A nanobody against the 10 kDa chaperonin of Rhodospirillales

We start with a 123-residue nanobody that lays its CDR2 across the strands of a 10 kDa chaperonin from Rhodospirillales, with CDR1, CDR3 and the framework adding contacts.

Target: MAIAERVIFQPYVEAKRGGGVKPGLPVACRSPEDGQRRAEKAMAGGMIVGGHVVRIMADEDAGDYGEPEFLHVYGRVPEAA

Starting design: DVQLVESGGGLVQPGGSLRLSCAASGFTILYYSTGWFRQAPGKEREFIGAIMGMINEEFYAVSVKGRFTISRDNSKNTLYLQMNSLRPEDTAVYYCAARNGYSGLSVSGGAYWGQGTLVTVSS

Numbering is sequential along each chain, without an antibody scheme. Binder Met52, Ile55 and Phe59 cover a hydrophobic surface that includes target Val54, Ile56, Tyr65 and Phe70, while binder Asn56 hydrogen-bonds through its backbone to target Gln10. Each new design mutates the best binder so far, the incumbent. All structures and outcomes here are computed rather than measured.

1. We begin with E57M and L105N. Glu57 forms a salt bridge with target Arg6 and touches Ile8; Leu105 grazes target Gly63. Predicted affinity decreases. No reliable pose emerges, so losing the salt bridge is only a possible cause.

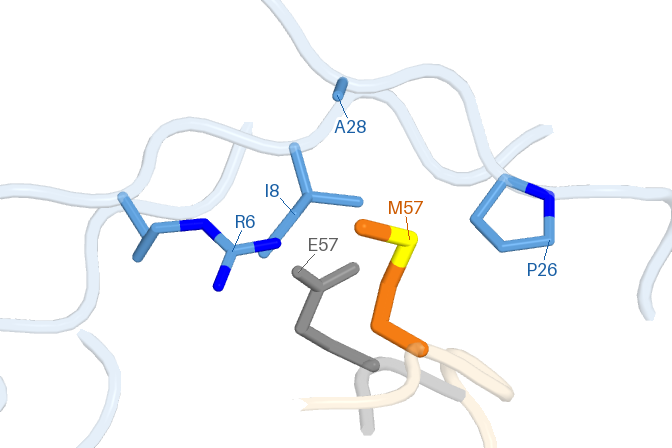
E57M near target Arg6 and Ile8, with the old side chain gray, the new one orange and target residues blue. These views use one predicted model apiece and draw its polar contacts as dashes; the text counts only contacts that most of the models share.

2. Next come E57Y and G104A. Glu57 again starts against target Arg6 and Ile8, and Gly104 shares a backbone hydrogen bond with target Tyr65. Predicted affinity increases greatly, and this becomes the incumbent. Tyr57 lies on target Ile8 and Pro26, while Ala104 and binder Phe47 meet target Tyr65. Added nonpolar contact seems to outweigh the lost polar bonds, though we cannot credit either mutation alone.

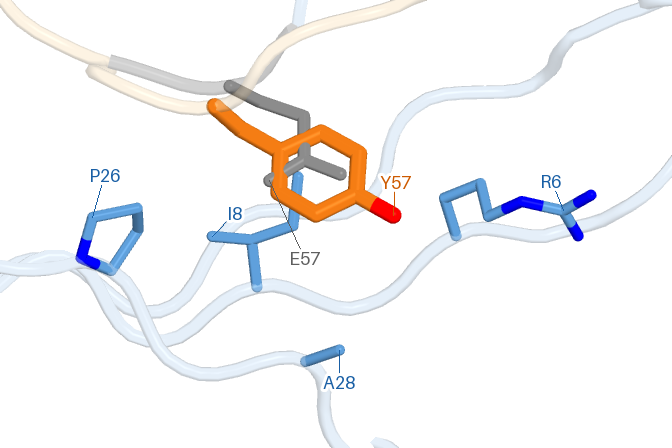
E57Y beside target Arg6, Ile8 and Pro26.

3. Now take I55N and S103R. Ile55 rests on target Gln10 and Val54, and Ser103 hydrogen-bonds to target Glu67. The design scores far below the incumbent. Its placement is uncertain, but a polar amide may suit the surface around target Val54 poorly.

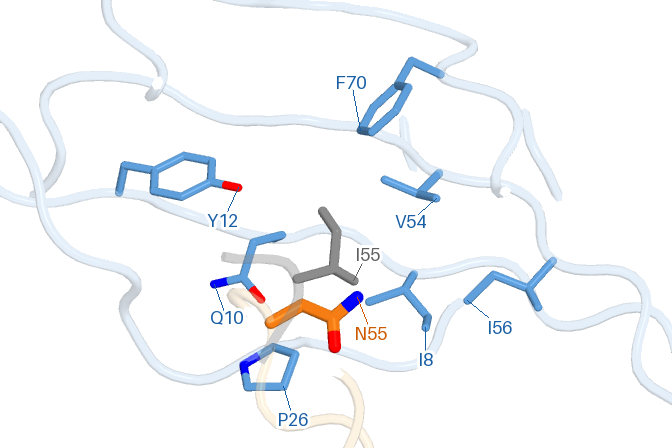
I55N among target Gln10, Val54 and Phe70.

4. L30F and I55Q change the leucine touching target Pro23 and that same isoleucine on target Gln10 and Val54. The pair is computed to be strongly unfavorable. We have no dependable contacts to read; polarity at binder position 55 is again a suspect, as is the bulkier Phe30.

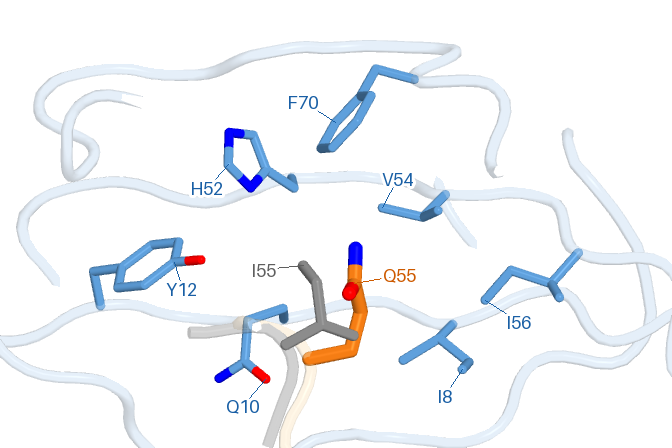
I55Q with target Gln10, Val54 and Phe70.

5. Here L30I joins G101W. Leu30 sits against target Pro23, whereas Gly101 has no lasting partner. Predicted affinity falls sharply. The pose is unresolved, so we can only guess that tryptophan crowds CDR3 or that isoleucine's branching fits badly.

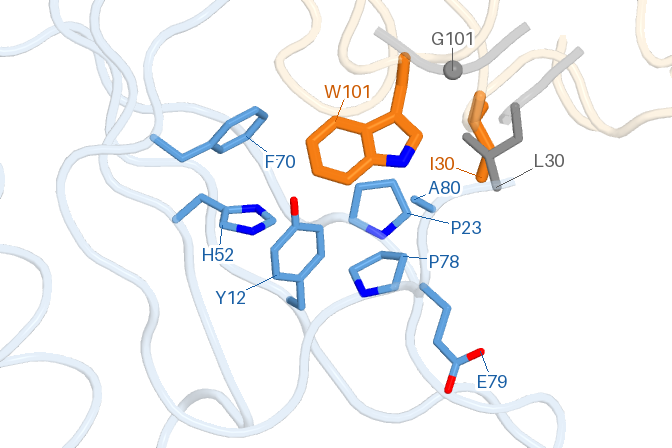
G101W and L30I near target Tyr12, Pro23 and Pro78.

6. L30S and Y57V shrink two side chains, one on target Pro23 and the other on target Ile8 and Pro26. The result lands far below the incumbent. No trustworthy pose is available, although removing hydrophobic surface at both sites is a plausible cost.

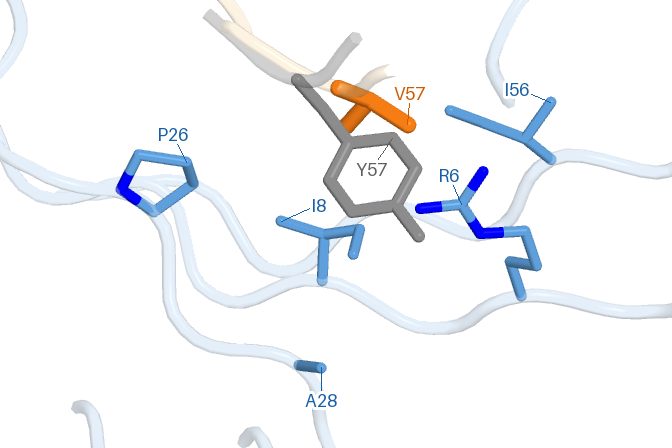
Y57V near target Ile8, Pro26 and Ala28.

7. Consider M52Y with Y102F. Met52 contacts target Tyr65 and Pro68; Tyr102 contacts target Pro68 and Phe70. Predicted affinity increases, and we carry both forward. Tyr52 keeps methionine's partners, reaches target Ile56 and hydrogen-bonds to the target backbone at Tyr65 and Gly66. Phe102 now sits against target His52 and Phe70. Plausibly, a hydroxyl helps where backbone partners await, while a bare ring suits the aromatic patch.

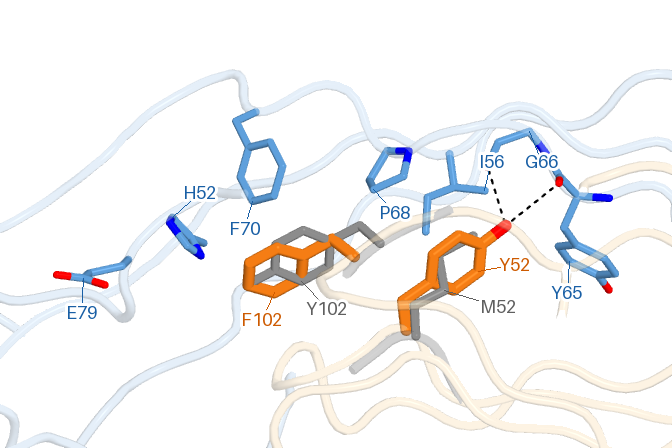
M52Y and Y102F with target His52, Tyr65, Gly66 and Phe70.

8. We turn to N56T and S103R. Asn56 touches target Pro23 and bonds through its backbone to target Gln10; Ser103 now only brushes target Glu67. This design scores above the incumbent and replaces it. Thr56 keeps both contacts and adds a hydrogen bond to Gln10, and Arg103 lies along Glu67, forming a salt bridge. Either could explain the gain, which also suggests that I55N was the trouble in design 3.

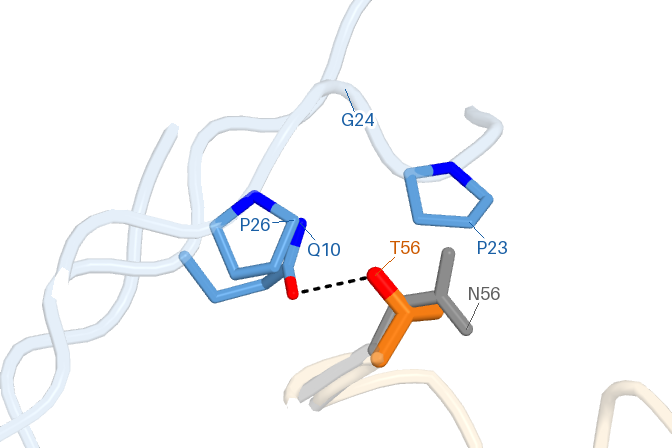
N56T beside target Gln10 and Pro23.

9. G101A and R103K alter a glycine with no steady contact and the arginine paired with target Glu67. The change is computed to be unfavorable. Ala101 scarcely reaches target Ala81, Lys103 makes no salt bridge, and binder Ala104 loses its backbone bond to Glu67. Positive charge alone seems insufficient, though the added methyl may also disturb the loop.

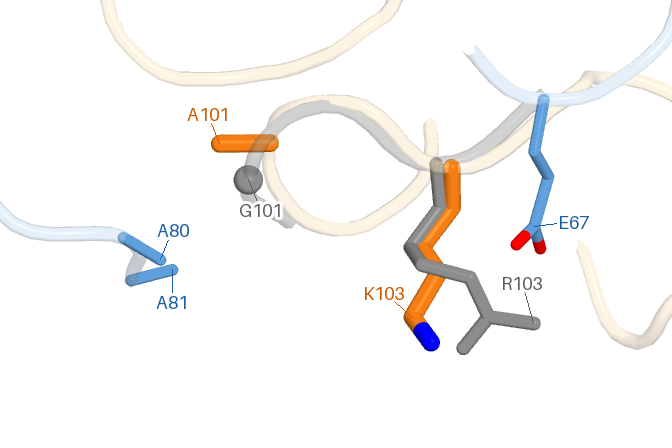
R103K and G101A near target Glu67 and Ala81.

10. Next are M54L and Y57N. Met54 by now spans target Tyr12, Val21, Lys22, Pro23 and Pro78, and Tyr57 covers target Ile8, Pro26 and Ala28. We see a large decrease in predicted affinity. Leu54 retains only the prolines, and Asn57 gives up Ala28. Both replacements probably lack the reach to cover their patches.

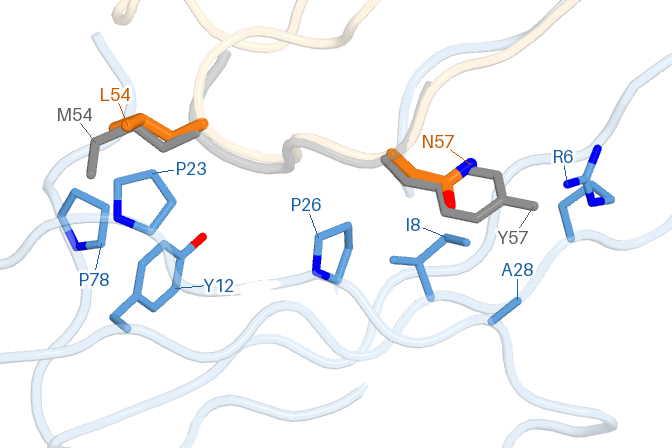
M54L and Y57N with target Ile8, Tyr12, Pro23 and Ala28.

11. M54G removes the side chain stretching between target Tyr12, Val21 and Pro78, while R103S replaces the partner of target Glu67. Together they score far below the incumbent. Gly54 makes a backbone hydrogen bond to Tyr12, and Ser103 hardly meets Glu67. New contacts, including a framework salt bridge to target Glu60, apparently cannot repay these losses.

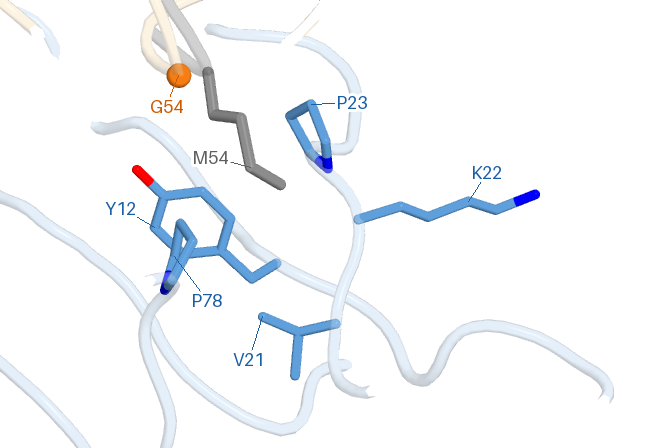
M54G among target Tyr12, Val21, Pro23 and Pro78.

12. With T56R and F102Y, we change the threonine on target Gln10 and Pro23 and the ring on target His52 and Phe70. Predicted affinity decreases steeply. Arg56 bonds to the target backbone at Pro23 and Gly24 but lacks threonine's side-chain bond to Gln10. Tyr102 leaves target His52, and binder Met54 loses target Val21 and Lys22. The new bonds may come at the expense of a better fit.

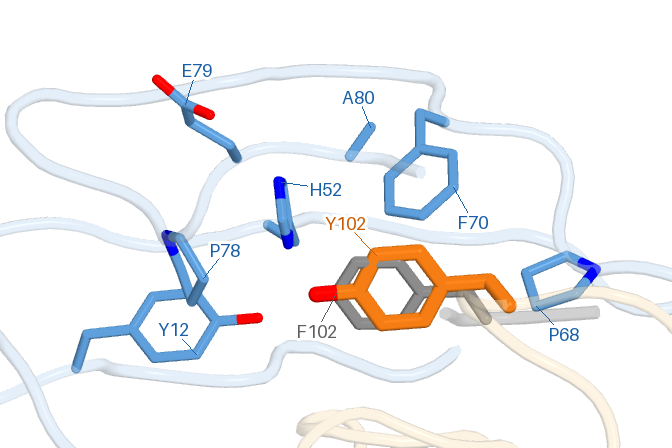
F102Y near target His52, Pro68, Phe70 and Ala80.

13. I55F and T56A concern neighbors: Ile55 on target Val54 and Phe70, and Thr56 on target Gln10 and Pro23. They are computed to be highly unfavorable. Phe55 touches more of the target, but Ala56 has no hydroxyl for Gln10, and binder Met54 and Tyr57 both shed contacts. Perhaps the larger ring displaces the loop.

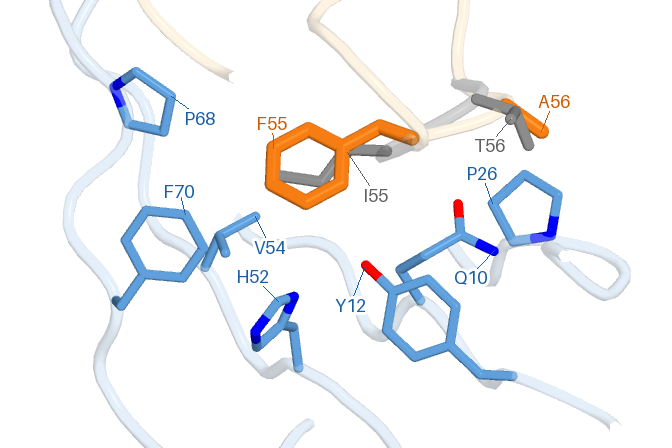
I55F and T56A with target Gln10, Val54 and Phe70.

14. Now we pair M54R with T56L. Met54 occupies the patch around target Tyr12, and Thr56 bonds to target Gln10. The incumbent scores far above this design. Arg54 bonds to the backbone of target Val21 but rests only against Pro23 and Pro78, while Leu56 loses the side-chain bond to Gln10. The likely mismatch is charge on a largely nonpolar patch and hydrocarbon beside a polar partner.

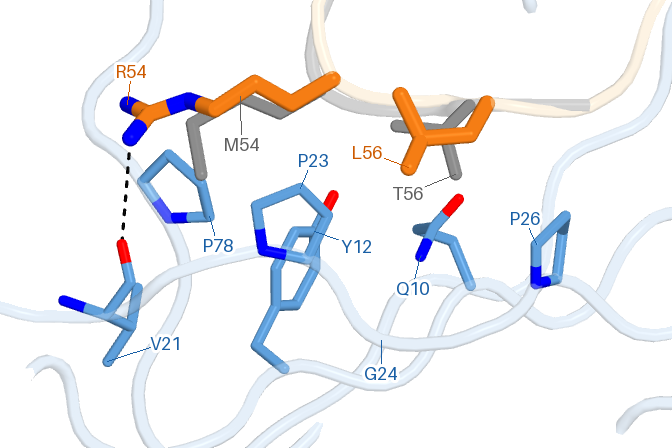
M54R and T56L near target Gln10, Tyr12 and Val21.

15. Y57V and F102Y alter the ring on target Ile8, Pro26 and Ala28 and the ring on target His52 and Phe70. Predicted affinity drops substantially. Val57 misses Ala28, and Tyr102 again trades target His52 for Pro68. Either could matter, since neither mutation is tested alone.

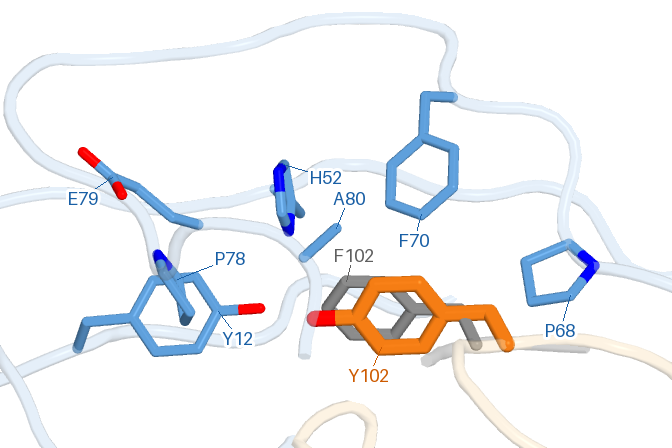
F102Y beside target His52, Pro68 and Phe70.

16. Y57L and F59I exchange rings for aliphatic chains. Tyr57 lies across target Ile8, Pro26 and Ala28, and Phe59 across target Arg6, Ile56 and Tyr65. The exchange is computed to be very unfavorable. Leu57 loses Ala28, Ile59 keeps only Tyr65, and binder Tyr52 loses a hydrogen bond to the target backbone. Broad rings probably cover these surfaces better.

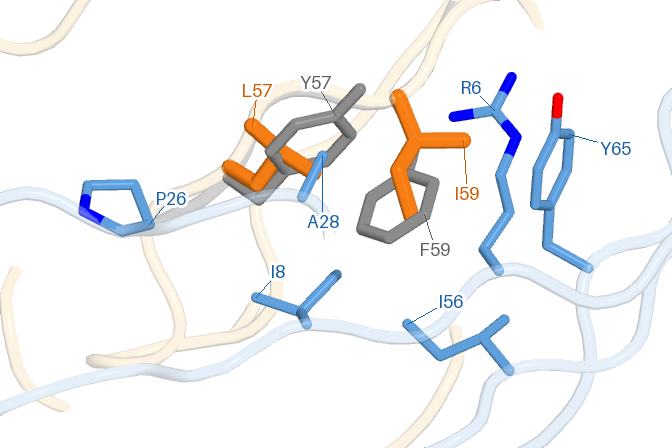
Y57L and F59I with target Arg6, Ile8, Ile56 and Tyr65.

The best overall is design 8, carrying M52Y, N56T, E57Y, Y102F, S103R and G104A. Its interface is confidently modelled, and its predicted affinity is far above that of the start.

Final design: DVQLVESGGGLVQPGGSLRLSCAASGFTILYYSTGWFRQAPGKEREFIGAIYGMITYEFYAVSVKGRFTISRDNSKNTLYLQMNSLRPEDTAVYYCAARNGFRALSVSGGAYWGQGTLVTVSS

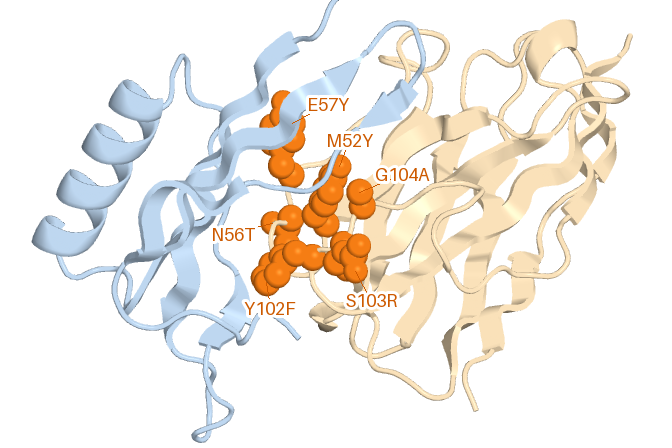
The final complex, with the target pale blue, the binder pale orange and side chains that differ from the start as orange spheres.

So what does this target want? Remembering that the mutations came in pairs, we can say the predictions favor a largely hydrophobic CDR2: long, flexible Met54, compact Ile55, and aromatic Tyr57 and Phe59. They favor hydroxyls with definite partners, binder Tyr52 against the target backbone and Thr56 against target Gln10. In CDR3 they favor Phe102 on target His52 and Phe70, with Arg103 and small Ala104 at target Glu67. They argue against polar amides at binder position 55, smaller side chains at 57 or 59, shortening or charging Met54, and replacing Thr56, Phe102 or Arg103. More tentatively, they favor leaving binder Leu30 and Gly101 as they are.